# Fitting a helical minibinder to an AraC effector-binding domain

Let's begin with the surface that the binder covers. It is a patch where helices, strands and loops meet, with aromatic and other hydrophobic side chains scattered among glutamates, asparagines and arginines. It belongs to our target, an AraC effector-binding domain-containing protein from a Chloroflexota bacterium.

Here is the target sequence, which may be one domain of that protein: MVKGLKGHLMENFEVKIVTLEALKAASFYGFGETPEMDAHNAAKAWLEKHSLIKPNGYRNFGFNNPNPSAGSPNYGYEVWIVPSKGLPEDHGAKEIEFPGGLYAVAYCPSLDVIGQTWQKLVAWRDSSKYERAPHQWLEELYAPWEFSTDRFDLYLPIK

And here is our starting minibinder, 78 residues long: MDDLLRRLFLLMSYISAIAAEFDRDDDDDPEDRAIYDEMRADLYATFEDVDDFEELREKFQRLYERYSKRRERRRERR

Folding the sequences together gives this model.
Amino acid sequence: MVKGLKGHLMENFEVKIVTLEALKAASFYGFGETPEMDAHNAAKAWLEKHSLIKPNGYRNFGFNNPNPSAGSPNYGYEVWIVPSKGLPEDHGAKEIEFPGGLYAVAYCPSLDVIGQTWQKLVAWRDSSKYERAPHQWLEELYAPWEFSTDRFDLYLPIK
Amino acid sequence: MDDLLRRLFLLMSYISAIAAEFDRDDDDDPEDRAIYDEMRADLYATFEDVDDFEELREKFQRLYERYSKRRERRRERR
């Protein structure tokens, strides 16, 4: 089986259909000029406190809240940490519950292609049997415990 | 040390924001698509040219502002 030929025959692009289960997460939020760094730094401190920084110890989802906008130097970014063994008792963080949902998912190997990857995902959905859905778009870091990767799984909401 | 990571996150946020804006637009207008493609290309080019985080942030703000005004003018003509 040739494992490296994802989408090469059609679009050099592979889409996976994923049902993300309902989840509880610790939520960390940044707002300002460097909100992603602020949110990730808060999450890292919390992960260290609870000894969760290890291979496969947690999942890390992120999204802008709010998006960058014209005329404002400030915007937001939210990070959800989902520990593999569930949230620790008395974890001390803001807790969120996300009902999950159906997603079209694509791997993004670097920031150089994140925009192209989103565009291909949207085009793929628009030519498929699936429709737009209102639930949250997500960026999931690949191997988040490494803290140095720019690789992502991009989650496009579908129904 | 943090400048590279800050620059990468800034790029990610702006790129994801314009992708989200394009997806919310129910009008599959070729001119809107071209504006988004040009903005994306300019963001990547600026990221490649600028190593300083504060300079990059200021240039990204100017790019976003310029393209937002182009989109507003186009939509007013419709």

The binder's first helix makes most of the contacts, while its second and third helices reach the neighbouring surface. At each step we mutate the best design so far and compare the result with it. Every structure here is computed, and every verdict on binding comes from a predicted score for the interface, not from a measurement.

## 1. Ser68→Lys

We start with Ser68→Lys, and predicted affinity is essentially unchanged. The serine, on the binder's third helix, only grazes target Ala70, and the lysine finds no lasting partner. There seems to be little at stake here, and we keep the starting design.

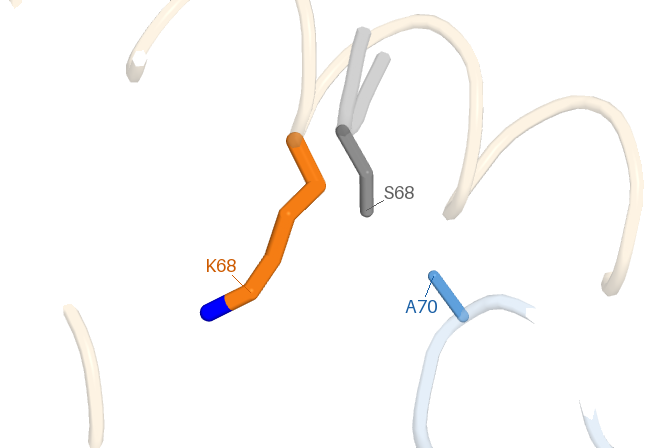
Ser68→Lys near target Ala70, with the old side chain in gray, the new one in orange and the target's residues in blue. Dashes in these pictures mark polar contacts in a single prediction; a bond that most other predictions lack is treated as absent in the text.

## 2. Phe9→Ile

Phe9→Ile, in the first helix, gives a far poorer predicted binder. The phenylalanine lies against target Glu36, Met37 and His40; with isoleucine, the binder cannot be placed with confidence. A shorter side chain that branches next to the backbone probably cannot cover the same surface as the flat ring. We keep Phe9.

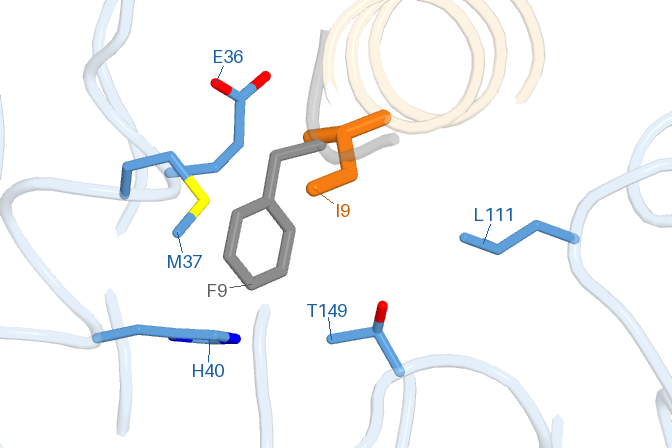
Phe9→Ile among target Glu36, Met37 and His40.

## 3. Tyr44→Phe

With Tyr44→Phe, in the second helix, predicted affinity decreases. The tyrosine hydrogen-bonds to the target backbone at Leu111, Asp112, Ile114 and Gly115. Phenylalanine still rests against Asp112 but makes none of those bonds. Since the two side chains differ only by a hydroxyl, its bonds are the likely explanation. The tyrosine stays.

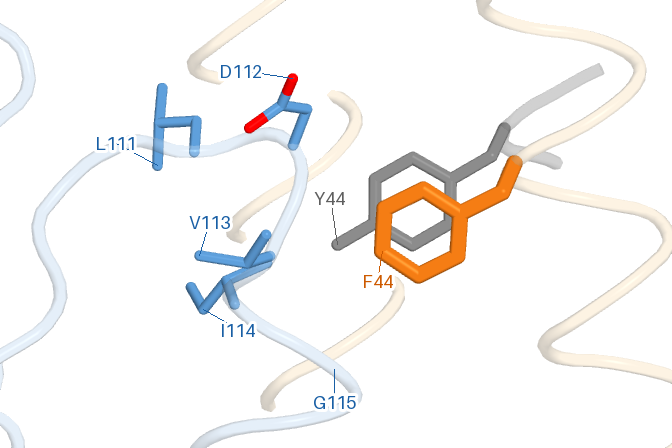
Tyr44→Phe beside the target stretch from Leu111 to Gly115.

## 4. Glu54→Arg

Next is Glu54→Arg, in the third helix, which is far inferior by the score. The binder's glutamate sits close to target Glu33, so you might expect reversing its charge to turn repulsion into attraction. Instead, the modelled complex becomes unreliable. The contacts don't explain why, and we keep the glutamate.

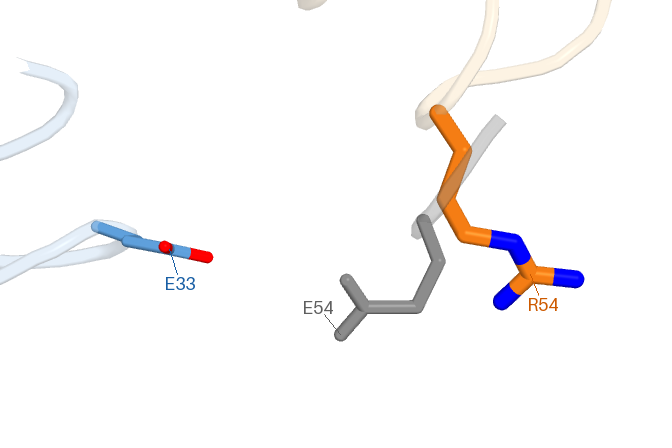
Glu54→Arg near target Glu33.

## 5. Phe9→Leu

Phe9→Leu makes a poorer predicted binder. Leucine still touches target Glu36 and Met37 but loses His40, and new contacts from binder Met1 to target Met37 and binder Gln61 to target Ser72 do not compensate. Leucine costs less than isoleucine, yet both results suggest that this site favors the breadth of the aromatic ring, which we retain.

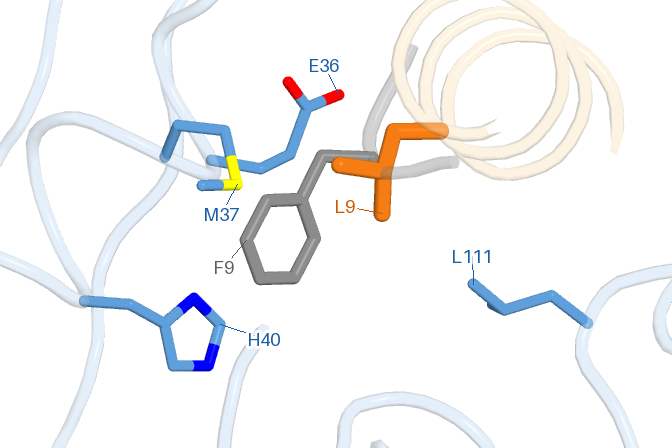
Phe9→Leu with target Glu36, Met37, His40 and Leu111.

## 6. Leu5→Gly + Phe9→Leu + Tyr44→Phe

Under Leu5→Gly + Phe9→Leu + Tyr44→Phe, predicted affinity decreases sharply, and no dependable binding arrangement emerges. We already know that the latter two mutations each cost something alone. Glycine also removes the side chain that meets target Met37, and it tends to loosen helices. The penalties may accumulate, though we cannot isolate glycine's share. We discard all three.

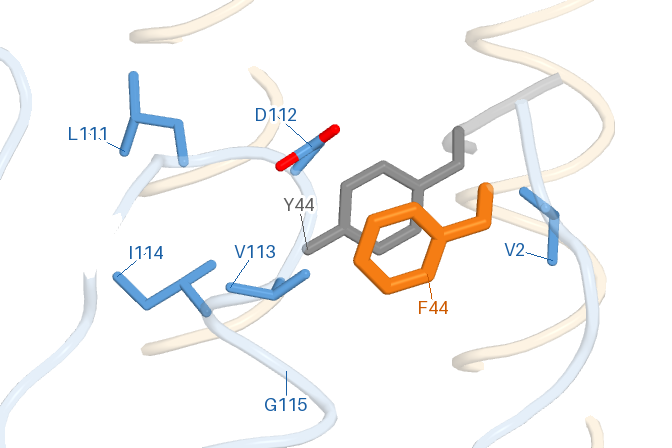
Tyr44→Phe, one of this step's mutations, beside target Leu111 to Gly115.

## 7. Met12→Tyr

Met12→Tyr is inferior by the score. From the first helix, the methionine nestles among target Tyr77, Leu111, Glu139 and Phe152; with tyrosine, the binder's position is uncertain. Methionine is slender and can bend to fit its neighbours, so a rigid ring with a polar tip may simply be too awkward here. We stay with the starting design.

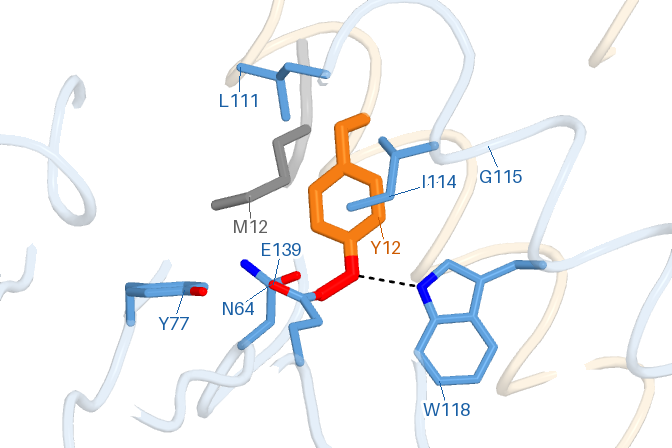
Met12→Tyr among target residues including Tyr77, Leu111, Trp118 and Glu139.

## 8. Ala20→Tyr

Ala20→Tyr gives a better predicted binder. The alanine, further along the first helix, hardly reaches target Asn67 and Trp137, whereas tyrosine settles against Trp137. A longer side chain plausibly covers surface that a methyl group leaves bare. Elsewhere, binder Ser13 gains a backbone hydrogen bond with target Asn64, and binder Asp26 leans on target Arg132. This becomes the best design so far.

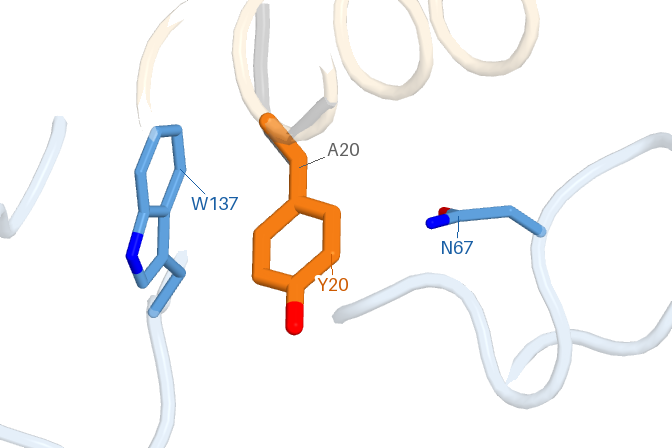
Ala20→Tyr beside target Asn67 and Trp137.

## 9. Leu11→Ile + Ser13→Asn + Ser16→Asn

Leu11→Ile + Ser13→Asn + Ser16→Asn, all in the first helix, yields a much poorer predicted binder. Position 11 loses its faint touch on target Leu111. Binder Asn13 keeps target Asn64 and Tyr75 but drops the hydrogen bond to Glu36, while binder Asn16 still bonds to target Trp118 and Glu139.

Contacts shift elsewhere too: binder Met12 gains target Ile114, for instance, but binder Asp23 loses target Val122 and binder Tyr44 loses its bond to target Leu111. Perhaps the helix sits differently, though no single mutation can be blamed. None is kept.

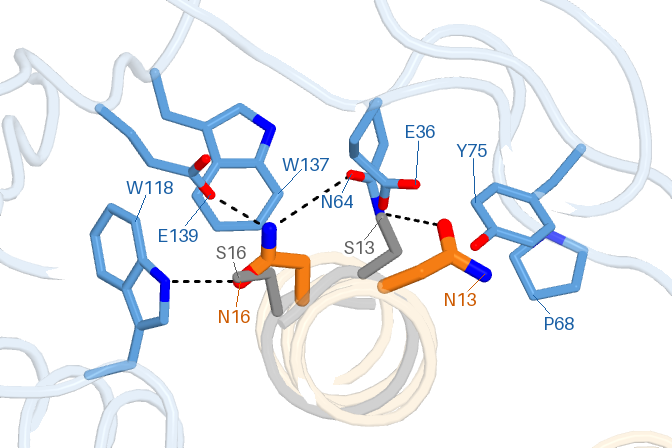
Ser13→Asn + Ser16→Asn with target Glu36, Asn64, Tyr75, Trp118 and Glu139.

## 10. Gln61→Lys

With Gln61→Lys, predicted affinity decreases. The third-helix glutamine rests on Pro73 in a target loop, whereas lysine merely brushes the adjacent Ser72. Binder Glu65 gains contact with target Ala70, but binder Leu5 loses target Thr149. Giving up the fit against proline may account for the decline, and we keep Gln61.

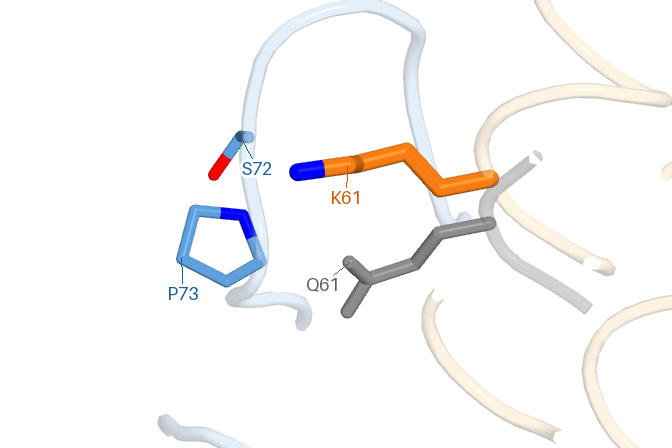
Gln61→Lys beside target Ser72 and Pro73.

## 11. Asp23→Gly

Asp23→Gly is far inferior by the score. Near the end of the first helix, the aspartate forms salt bridges with target Arg125 and Arg132, makes a backbone hydrogen bond with Arg132 and touches Val122. The glycine variant has no trustworthy placement. Losing the charge that pairs with those arginines is a likely cause, and a floppier helix may contribute. Asp23 stays.

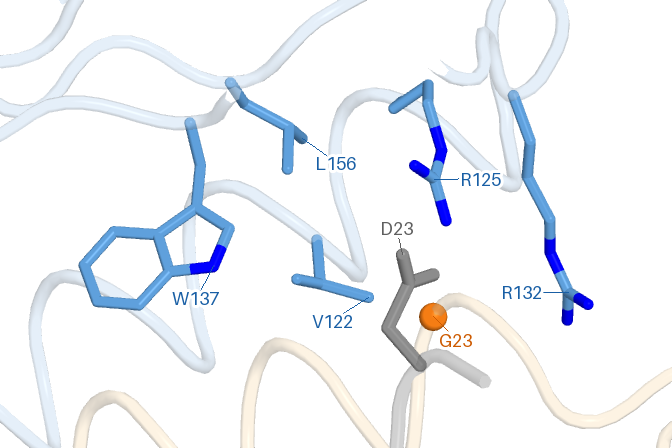
Asp23→Gly with target Val122, Arg125, Arg132 and Trp137.

## 12. Leu10→Glu + Tyr20→His + Arg33→Met

For Leu10→Glu + Tyr20→His + Arg33→Met, predicted affinity decreases steeply. Beforehand, binder Leu10 lies on target Tyr75, binder Tyr20 lies on target Trp137, and Arg33 of the binder's second helix skims target Gln119. Afterwards, the complex is too uncertain to read. Putting a charge at a hydrophobic contact could hurt, as could shrinking the ring, but we cannot separate the effects. We drop the set.

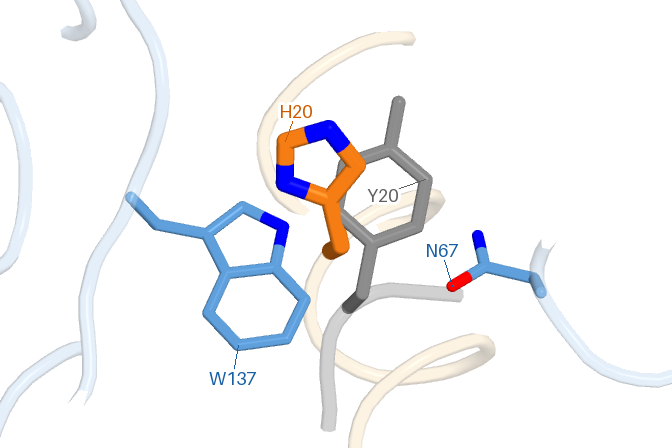
Tyr20→His, one of this step's mutations, beside target Asn67 and Trp137.

## 13. Arg6→Ile + Ser13→Phe + Gln61→Ile

Arg6→Ile + Ser13→Phe + Gln61→Ile is a far poorer predicted binder, with no convincing seat on the target. In the best design so far, binder Arg6 lightly touches target Thr34 and Met37, binder Ser13 hydrogen-bonds to target Glu36 and Asn64, and binder Gln61 meets target Pro73. A bulky ring in the serine's polar niche is a natural suspect, but it is not tested alone. We carry none of these forward.

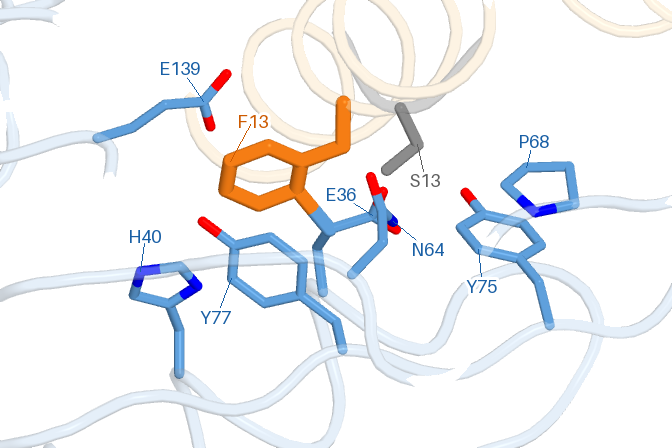
Ser13→Phe among target residues including Glu36, Asn64, Tyr75 and Tyr77.

## 14. Arg6→Lys

With Arg6→Lys, predicted affinity increases. Early in the first helix, arginine makes only glancing contact with target Thr34 and Met37, while lysine lies properly against both. The positive charge is conserved, so the gain probably comes from shape: lysine's slim chain may fit where arginine's broad tip does not. Lys6 joins Tyr20 in the best design so far.

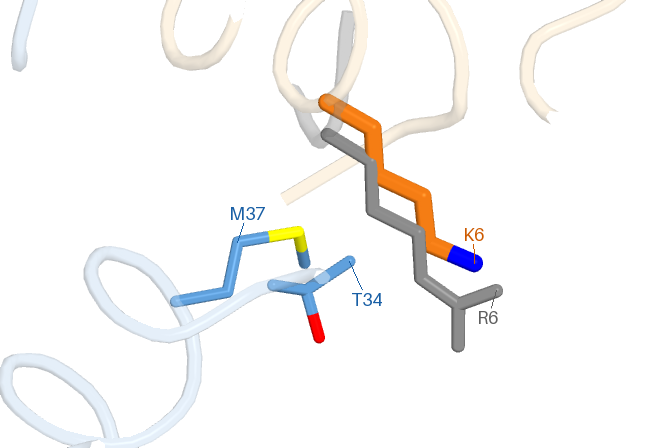
Arg6→Lys beside target Thr34 and Met37.

## 15. Arg57→Leu

Arg57→Leu brings a large decrease in predicted affinity. This third-helix arginine lies along target Glu33 and forms a salt bridge with it. Leucine is shorter and uncharged, and the variant cannot be positioned reliably. We can infer that the charge pair helps hold the third helix against the target, and we keep it.

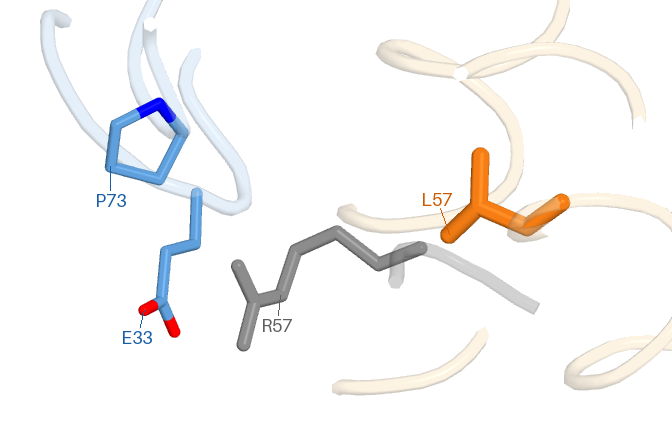
Arg57→Leu near target Glu33 and Pro73, with the variant superimposed on the earlier design's pose.

## 16. Leu8→Arg + Tyr20→Gln + Glu65→Lys

Leu8→Arg + Tyr20→Gln + Glu65→Lys is superior by the score. Binder Arg8 preserves leucine's contact with target Leu111 and adds a salt bridge to Asp150. Binder Gln20 still meets target Trp137 and adds a hydrogen bond to Asn67. On the third helix, Lys65 touches target Ala70 just as the glutamate does. Binder Asp23 also gains packing against target Arg132.

Notice the pattern at positions 8 and 20: the stem of a side chain maintains the packing while its polar end finds a partner. That may explain the gain, but the credit belongs to the set, and all three go forward.

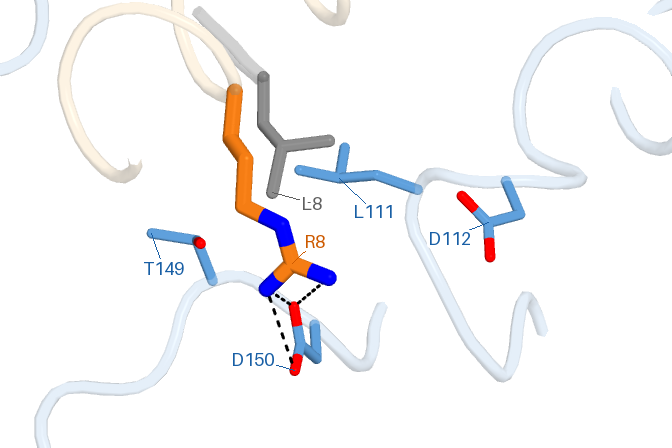
Leu8→Arg with target Leu111, Asp112, Thr149 and Asp150.

## 17. Glu54→Lys

Glu54→Lys comes out about level by the score. The like-charge encounter with target Glu33 disappears, but lysine makes no consistent contact of its own. New contacts elsewhere, including those from binder Arg57 to target Pro73 and Asn74, bring no clear benefit. So neither positive residue helps at position 54, and arginine's much larger penalty, in an earlier design, remains unexplained. We keep Glu54.

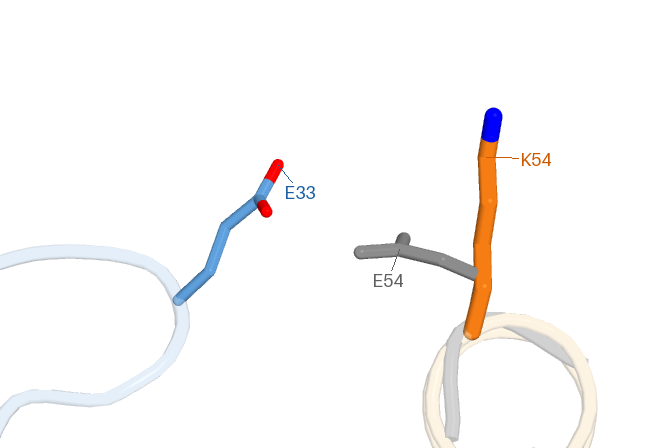
Glu54→Lys near target Glu33.

## 18. Asp2→Val + Ser16→Thr + Phe22→Arg

Asp2→Val + Ser16→Thr + Phe22→Arg, all in the first helix, makes a better predicted binder. Positions 2 and 22 have no stable partner beforehand; now valine just reaches target Met37, and arginine rests against target Gln119. Threonine keeps serine's hydrogen bonds to target Trp118 and Glu139 and also presses on Trp118, presumably through its extra methyl group.

Target Arg132 gains a salt bridge with binder Asp28, though the like charge of binder Arg33 also comes close. We cannot say which mutation matters most, and all three enter the best design so far.

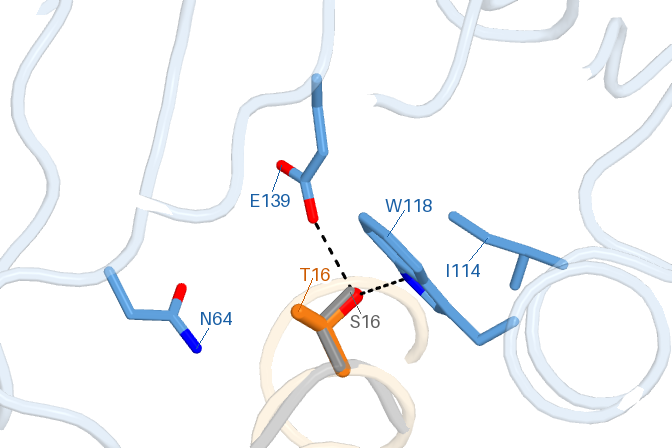
Ser16→Thr with target Asn64, Ile114, Trp118 and Glu139.

## 19. Arg40→Glu

Arg40→Glu, in the second helix, leaves predicted affinity about where it is. Glutamate keeps the contact with target Gly115 but loses the hydrogen bond to Gln119. Meanwhile, target Arg132 loses packing from binder Asp23 and its bridge to binder Asp28, and is no longer close to binder Arg33. These changes may offset one another, or simply matter little. We keep Arg40.

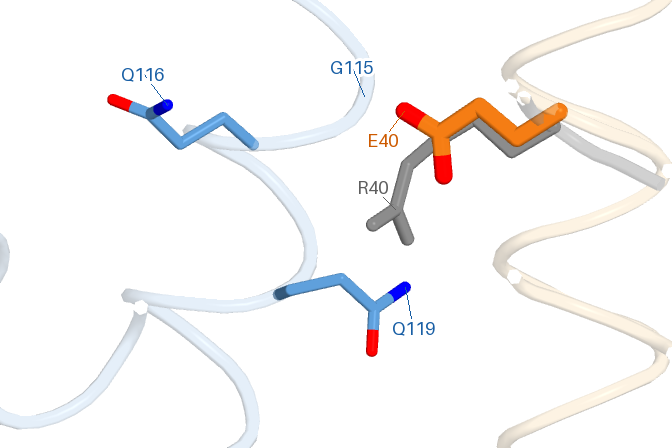
Arg40→Glu beside target Gly115, Gln116 and Gln119.

## What this target wants from a binder

The overall best design comes from step 18, and it is a far better predicted binder than the start. It carries Asp2→Val + Arg6→Lys + Leu8→Arg + Ser16→Thr + Ala20→Gln + Phe22→Arg + Glu65→Lys, and its interface is modelled with confidence.

Here is its sequence: MVDLLKRRFLLMSYITAIAQERDRDDDDDPEDRAIYDEMRADLYATFEDVDDFEELREKFQRLYKRYSKRRERRRERR

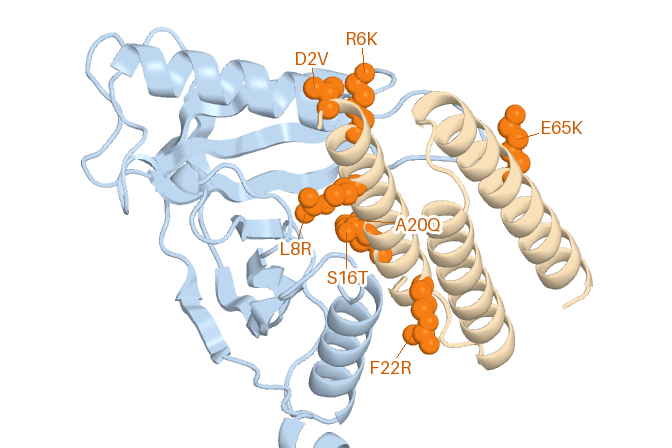
The whole final complex, with the target in pale blue, the binder in pale orange and the side chains that differ from the start as orange spheres.

So what do the predictions favor? Along the binder's first helix, they favor an aromatic ring at position 9 against target Met37 and His40, a flexible methionine at 12, and an aspartate at 23 facing target Arg125 and Arg132. They prefer lysine to arginine at 6, and at 20 a side chain that reaches target Trp137, such as tyrosine or glutamine. Small hydroxyl-bearing residues at 13 and 16, and an arginine at 8 reaching target Asp150, also look suitable, though that evidence comes only from combined mutations.

On the binder's other helices, the predictions favor Tyr44 with its hydroxyl on the target backbone, Arg57 paired with target Glu33, and Gln61 against target Pro73.

They argue against replacing the ring at binder position 9 with leucine or isoleucine, putting tyrosine at 12, or stripping the polar groups from 23, 44 and 57. Charge reversal earns nothing at 40 or 54, and arginine at 54 is costly. Above all, they favor mutations that preserve the existing anchors while adding packing or a polar partner nearby.